Side-chain replacements in a minibinder against RutF

The target is the putative flavin reductase RutF from Acetobacter.

Target sequence: MNQFIDPAALQPQSIPSSQSFRDGMALLPGAVTIVTTDGNAGQYGFTASAVCSVSDSPPTLLVCINKNTSAHDPILKNGVLGVNVLTHAQHPLSNIFSSRSQSQEARFAHAGWSSYATGAPLLQDALVNFDCRIAHVVESGSHSVVFAHILHVNASDTHHPGLIWFRRNYAHTHIPE

Starting binder sequence: MERKKFKKDQYRAIVIRLGERRFVVVVIDHNPEEPDPNGGVLGIFIIDDAEEEDVIAFAKSVLASD

In silico complex, binder last:
């Protein structure tokens, strides 16, 4: 029987190396999304997997956004964002929305988009769309942690595999019949 | 929302208080070797039922690894 390990008991002699930590975190699969915004600052989007559920009361997620991302300032200025969880078939869109060679206009031209409550672009045929209004932002040097209230959820009723980031590579889910 | 930042060379940890005993810890790689969809974020941890002092100690222990 394993003993309960109290977080306070995690003293220096039990700390893994930096390399072990990075390699271990690469084994945590993450859903690949496109985070979008539209409004007075313009229409922007970028590929992201640093997305986490925070609470269902009120429904809240966070997105951790690198300030070097062209969408960072527009998202904060527009105050709204869409989180569009990708299917495996939408892998090419993930590449487009992370490509530094493509303008925002060119990026959005590769897919169909709709909107709901906030005006944030919602990807057609995504696994799920979260339509969000920013509630709070914590800035930290190179990144902003953006907390957003979810105003609408549009989930696909498809069995399409989800696109994931795993072992520093794209992968996909498998749902048995 | 109350926050504290902890930094060592390549890594940063952000501790955000969500409630009396509820926190978020975000761990960031300042100098990632390759671009990736995470944008340098190594992990996001939601910690329930903990004291702030213990969460801070956890964040520091993550940064001290090598």
């Amino acid at each position: 029987m394993n003993q309960f390990i109290d977080p306070a008991a995690l003293q220096p002699q039990s700390i893994p190396s930096s390399q072990s930590f990075r390699d271990g975190m690469a084994l945590l699969p993450g859903a690949v999304t496109i985070v979008t915004t539209d409004g007075n600052a313009g229409q922007y989007g970028f590929t992201a997997s640093a997305v986490c559920s925070v609470s269902d009361s009120p429904p809240t997620l966070l997105v951790c956004i690198n300030k070097n991302t062209s969408a960072h300032d527009p998202i904060l200025k527009n105050g709204v964002l869409g989180v569009n969880v990708l299917t495996h078939a939408q892998h090419p869109l993930s590449n487009i929305f992370s490509s530094r060679s493509q303008s925002q206009e060119a990026r959005f031209a590769h897919a169909g988009w709709s909107s709901y409550a906030t005006g944030a672009p919602l990807l057609q045929d995504a696994l799920v769309n979260f339509d969000c209004r920013i509630a709070h932002v914590v800035e930290s040097g190179s990144h902003s942690v953006v907390f957003a209230h979810i105003l609408h959820v549009n989930a696909s009723d498809t069995h399409h595999p989800g696109l994931i980031w795993f072992r520093r590579n794209y992968a996909h889910t498998h749902i048995p019949e | 929302m109350e926050r504290k930042k902890f930094k060592k060379d390549q890594y940063r940890a952000i501790v955000i208080r969500l409630g009396e005993r509820r926190f978020v810890v975000v761990v960031i790689d300042h100098n990632p070797e390759e671009p990736d969809p995470n944008g340098g974020v190594l992990g996001i941890f939601i910690i329930d039922d903990a004291e702030e002092e213990d969460v801070i100690a956890f964040a520091k222990s993550v940064l001290a690894s090598d």

All structures and outcomes here are computed predictions, and none has been checked by experiment.

1. Asp36Leu, in a binder loop, is computed to be neutral. The aspartate lies against target Trp165, whereas the leucine only grazes it, so the added hydrophobicity brings no closer fit. Elsewhere the binder gains some nonpolar contact but loses hydrogen bonds from Arg3 and Asn38. The starting sequence remains the working design.

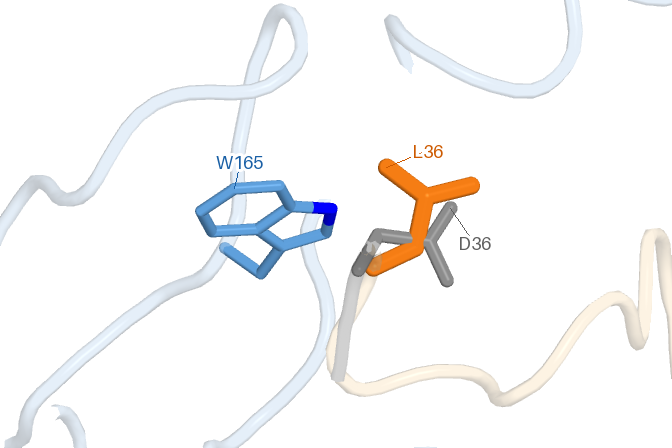
Asp36Leu beside target Trp165, with the old side chain in gray, the new one in orange and the target in blue. The close-ups each come from a single predicted structure, whose polar contacts are dashed; only those that persist from model to model count as bonds in the text.

2. Asp66Pro, at the binder's C-terminus, makes no appreciable computed difference. Aspartate skims target Pro16, Ser17 and Ser18, and proline stays just as loosely beside the serines, while binder Val27 loses contact with target Phe21. Removing the charged side chain does not appear sufficient to help, and the candidate is set aside.

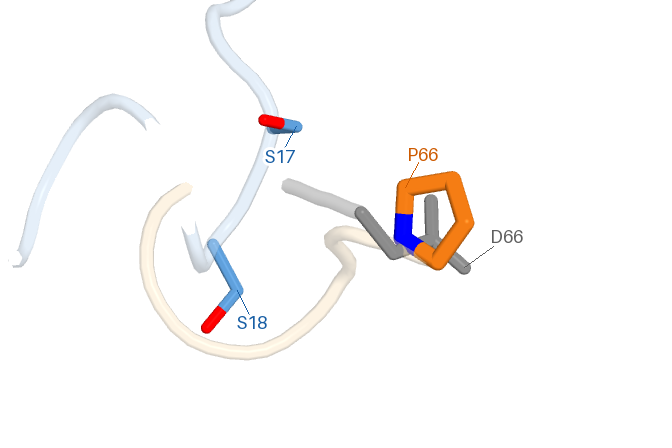
Asp66Pro with target Ser17 and Ser18.

3. For Ile28Leu, in the binder's third strand, the computed effect is neutral. Both isomers rest against target His143, suggesting that this contact tolerates a shift in side-chain branching. The working design keeps Ile28.

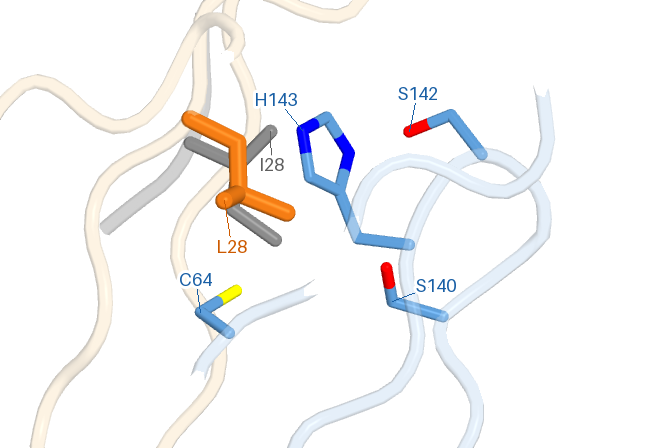
Ile28Leu among target Cys64, Ser140, Ser142 and His143.

4. Lys5Glu, in the first strand, is computed to be strongly favorable. Lysine simply leans on target Ser140, whereas glutamate forms a hydrogen bond with it. Binder His30 also gains a hydrogen bond and close contact with target Ser142. A carboxylate is a good acceptor for a serine hydroxyl, and better polar pairing along this stretch plausibly explains the gain. This candidate becomes the working design.

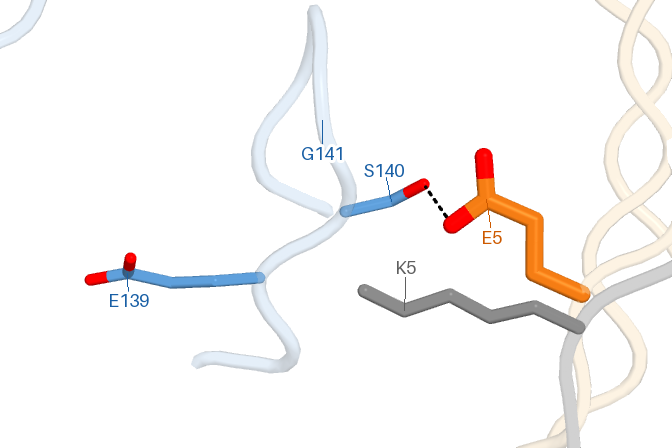
Lys5Glu alongside target Glu139, Ser140 and Gly141.

5. Ile46Asn, in the fourth strand, leaves the computed result about level. Nonpolar contact with target Cys52 gives way to hydrogen bonds with the backbone of target Ser53 and Val54. Binder Val24 loses contact with target Phe147, and binder Val62 its backbone hydrogen bond to target Ser18. Gains and losses may cancel, and Ile46 stays.

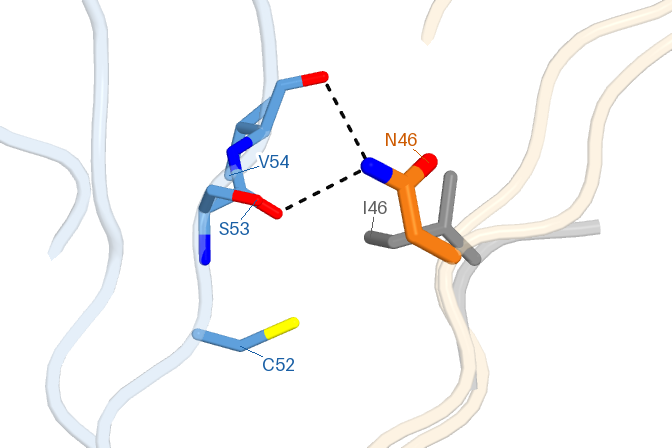
Ile46Asn next to target Cys52, Ser53 and Val54.

6. Val24Glu, in the third strand, is computed to be strongly unfavorable. Valine sits against target Leu62 and Phe147, but the glutamate variant cannot be placed reliably on the target, so its contacts are unknown. A likely cause is the cost of stripping water from a charge and burying it on a hydrophobic patch. Val24 is retained.

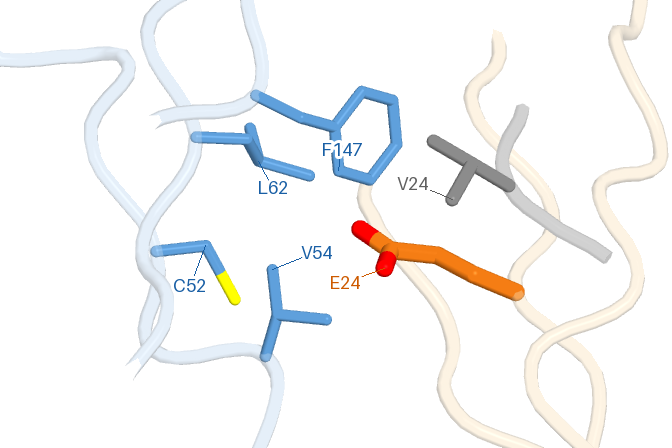
Val24Glu with target Cys52, Val54, Leu62 and Phe147.

7. Asp66Leu is computed to be favorable. In the working design the terminal aspartate has no persistent partner. Leucine settles against target Ser18 and Phe21, and its backbone hydrogen-bonds to Ser18, as does that of binder Ser65. Binder Val26 and Ile44 also reach target Cys64, although Tyr11 and Val62 give up some contact. Since proline brings no benefit here, the gain probably depends on a nonpolar side chain that can reach the aromatic ring. The replacement is carried forward.

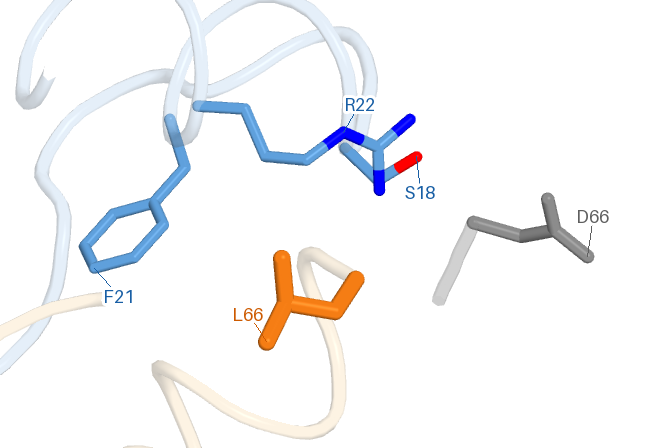
Asp66Leu near target Ser18, Phe21 and Arg22, with the old binder superimposed on the new pose.

8. A strongly unfavorable result is computed for Asp48Leu, in the fourth strand. Neither residue makes lasting contact with the target, so the contacts do not explain it. The aspartate may matter to the binder's own fold, and it remains in the working design.

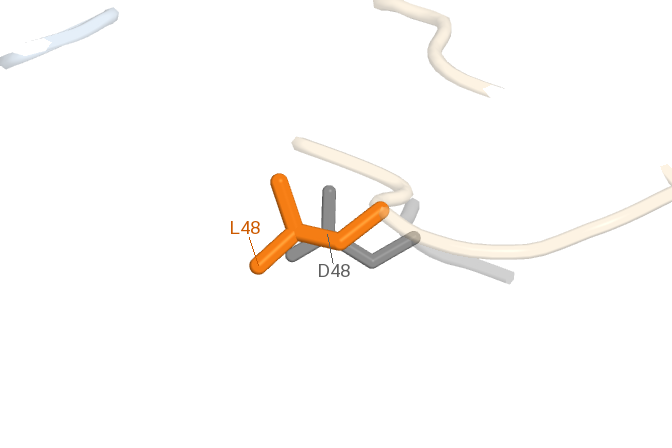
Asp48Leu, with no target residue near enough to be shown.

9. Gly39Leu, in the loop before the fourth strand, is computed to be unfavorable. The backbone hydrogen bonds to target Asn66 and His143 persist, and leucine adds contact with target Phe46, so no lost interaction accounts for the decline. Glycine may allow a loop conformation that is strained with a larger residue. Gly39 is kept.

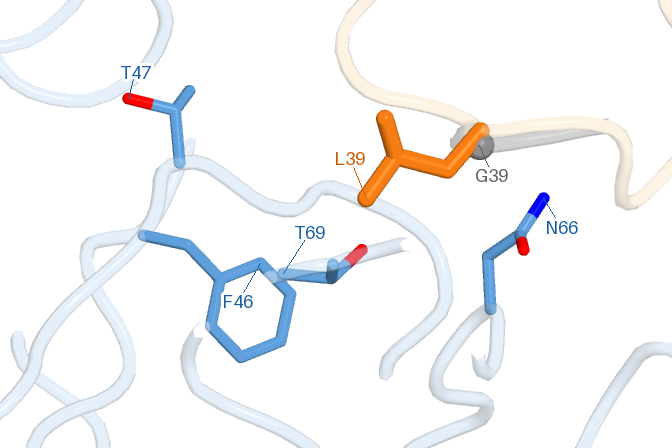
Gly39Leu among target Phe46, Thr47, Asn66 and Thr69.

10. In the same loop, Pro37Tyr is computed to be unfavorable. Tyrosine preserves proline's contacts with target Thr47, Trp165 and Tyr170 and its main-chain hydrogen bond with Ser49. It also reaches target Val32, Ala48 and Ser98 and hydrogen-bonds to Tyr170, while binder Val26 and Ile44 part from target Cys64. The bulky ring may be hard to accommodate despite its wider reach, and the candidate is dropped.

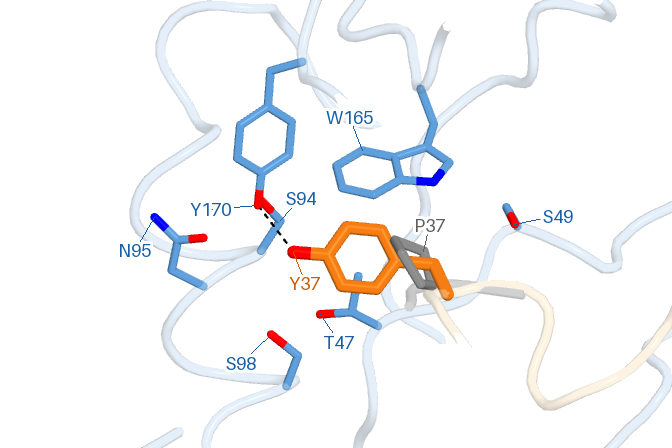
Pro37Tyr with target residues including Thr47, Ser49, Ser98, Trp165 and Tyr170.

11. Ile46Leu is computed to be neutral. Leucine gives up the contact with target Cys52 and only brushes Ser53 and Val54, while binder Tyr11 regains close contact with target Arg22. Together with the asparagine result, this suggests a tolerant position. The working design is unchanged.

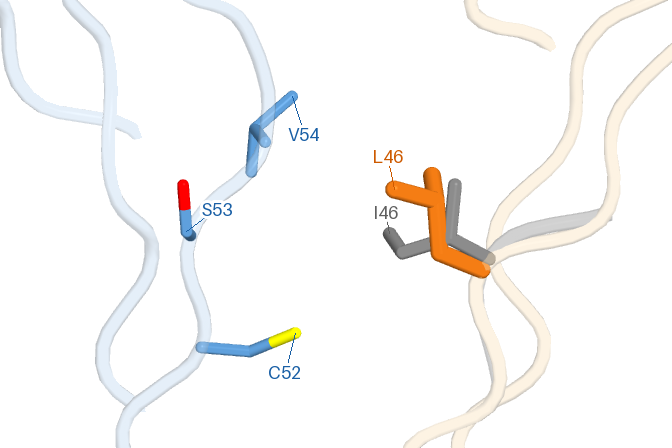
Ile46Leu beside target Cys52, Ser53 and Val54.

12. With Pro37Leu, the computed outcome is essentially unchanged. Leucine keeps proline's partners, adds target Val32 and extends the backbone hydrogen bonding to target Ser49. Binder Val26 and Ile44 lose target Cys64 just as they do with tyrosine, so that loss alone is unlikely to explain the tyrosine penalty. A smaller, aliphatic side chain may simply fit more easily. Pro37 stays.

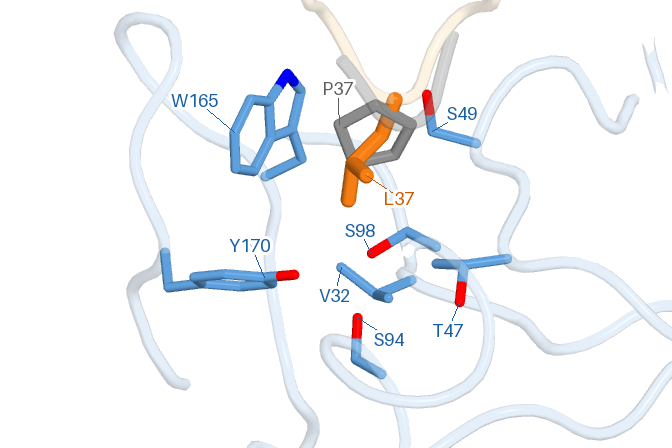
Pro37Leu with target residues including Val32, Thr47, Ser49, Trp165 and Tyr170.

13. Ala50Met, in a binder loop, has a neutral computed effect. Neither alanine nor the longer methionine engages the target consistently, as expected for a position outside the interface. The replacement is not adopted.

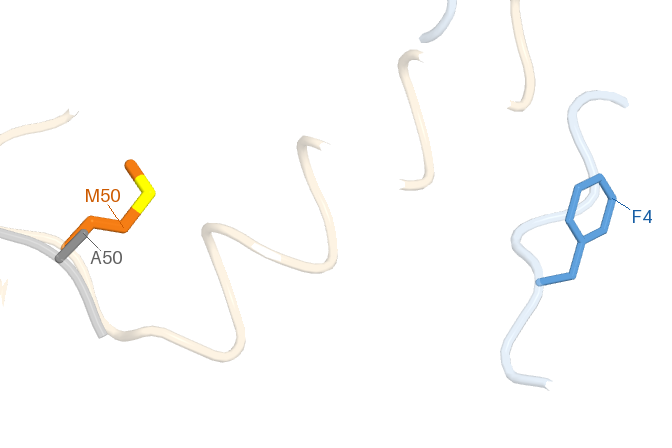
Binder replacement Ala50Met with target Phe4.

14. Arg12Thr, in the second strand, is computed to be favorable. Both residues make only glancing contact with target Ser140, which leaves the gain unexplained at the interface. The β-branched threonine suits a strand and may steady the binder's sheet, though this is conjecture. Thr12 enters the working design.

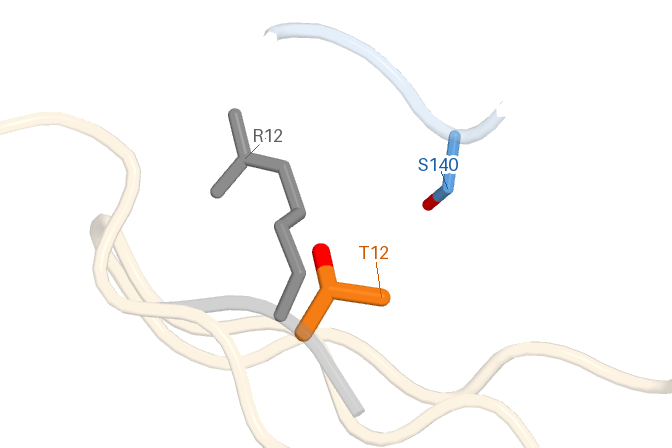
Arg12Thr near target Ser140.

15. Val62Ile, in the binder's helix, is computed to be neutral. Either side chain meets target Phe21, and the extra carbon finds no new partner. Valine appears large enough for this contact and is retained.

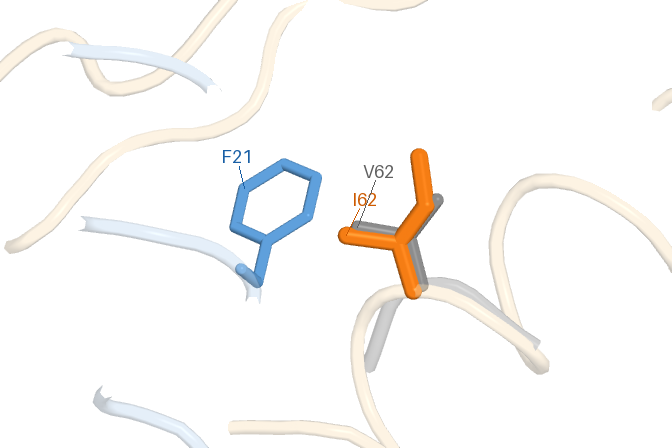
Val62Ile beside target Phe21.

16. No clear change is computed for Arg3Ser, in the first strand. Arginine lies along target Val138 and hydrogen-bonds to the backbone of Glu139, whereas serine keeps only a faint contact with Val138. Those interactions therefore seem dispensable, but with nothing gained the working design keeps Arg3.

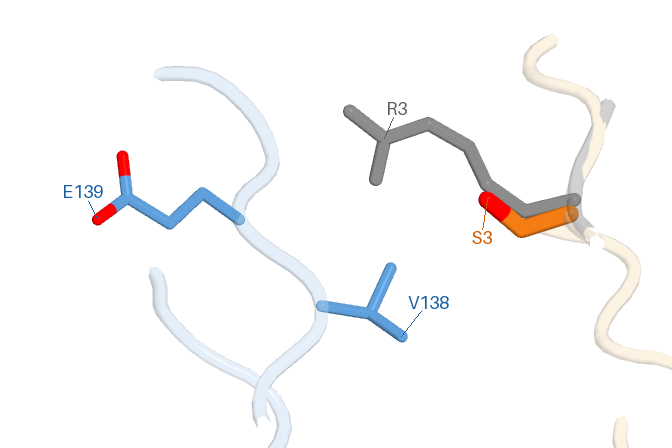
Arg3Ser with target Val138 and Glu139.

17. Leu42Phe, in the fourth strand, is computed to be strongly unfavorable. Leucine contacts target Phe21, and phenylalanine spreads further onto Arg22 and Met25 of the same target helix. Binder Asn38 and Ser65 gain hydrogen bonds, but binder Tyr11 loses its bond to target Arg22, and binder Pro37 leaves target Thr47. The ring may crowd the helix and disturb the surrounding fit. Leu42 is kept.

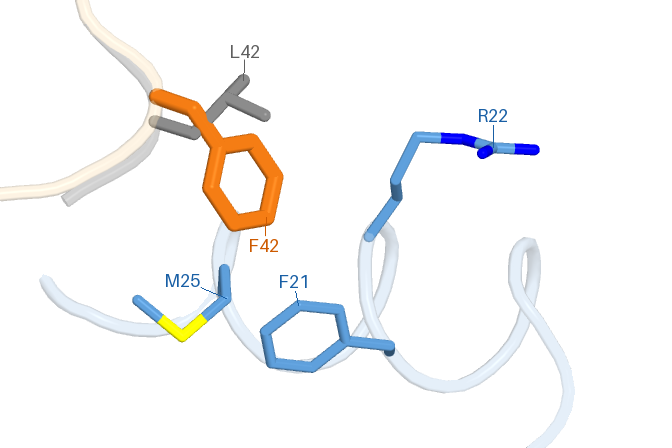
Leu42Phe with target Phe21, Arg22 and Met25.

18. Asn38Asp, in the loop before the fourth strand, is computed to be neutral. Asparagine sits loosely by target Ser49, Ala50 and Trp165. Aspartate hydrogen-bonds to Ser49 through its backbone, an interaction that does not use the new charge, while binder Val26 loses contact with target Cys64. The replacement is not carried forward.

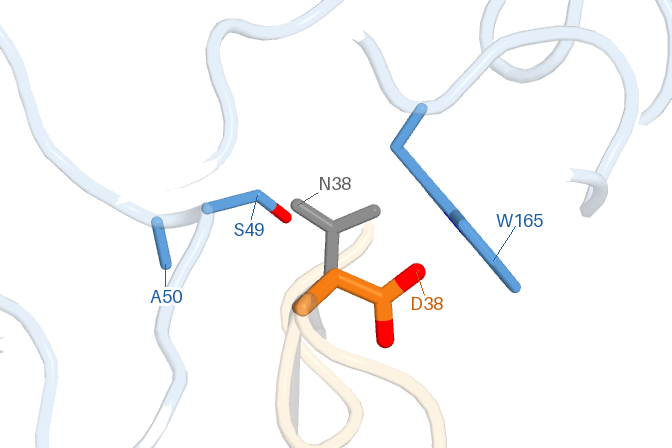
Asn38Asp near target Ser49, Ala50 and Trp165.

The best design overall is candidate 14, which combines Lys5Glu, Arg12Thr and Asp66Leu. It is computed to be far more favorable than the starting binder, and its interface is predicted with confidence.

Final binder sequence: MERKEFKKDQYTAIVIRLGERRFVVVVIDHNPEEPDPNGGVLGIFIIDDAEEEDVIAFAKSVLASL

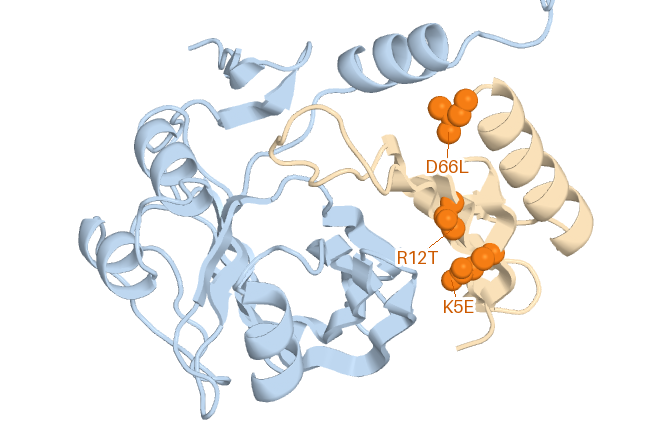
The final complex, with the target in pale blue, the binder in pale orange and the side chains from Lys5Glu, Arg12Thr and Asp66Leu as orange spheres.

Against RutF, the predictions favor a sheet of aliphatic side chains. Binder Ile16, Leu18, Val24, Val26 and Ile44 cover the target surface formed by Cys52, Val54, Leu62, Cys64, Val138, Val145 and Phe147. Binder Leu42, Phe45, Val62 and Leu66 form another hydrophobic group around target Phe21, with leucine preferred to aspartate at the terminus.

Beside these patches, the models favor hydrogen-bonding partners for the target's serines: binder Glu5 for Ser140 and binder His30 for Ser142. The binder loop attaches through its backbone, with proline or leucine at position 37 pairing with target Ser49, and Gly39 with target Asn66 and His143. Binder Thr12 and Asp48 are preferred to the alternatives examined despite little or no target contact, while positions 3, 28, 36, 38, 46, 50 and 62 tolerate the replacements tried.

The predictions argue against a buried carboxylate at binder position 24, phenylalanine at 42, tyrosine at 37 and leucine at 39 or 48. They favor side chains matched to the local space and polarity over larger ones that merely touch more of the target.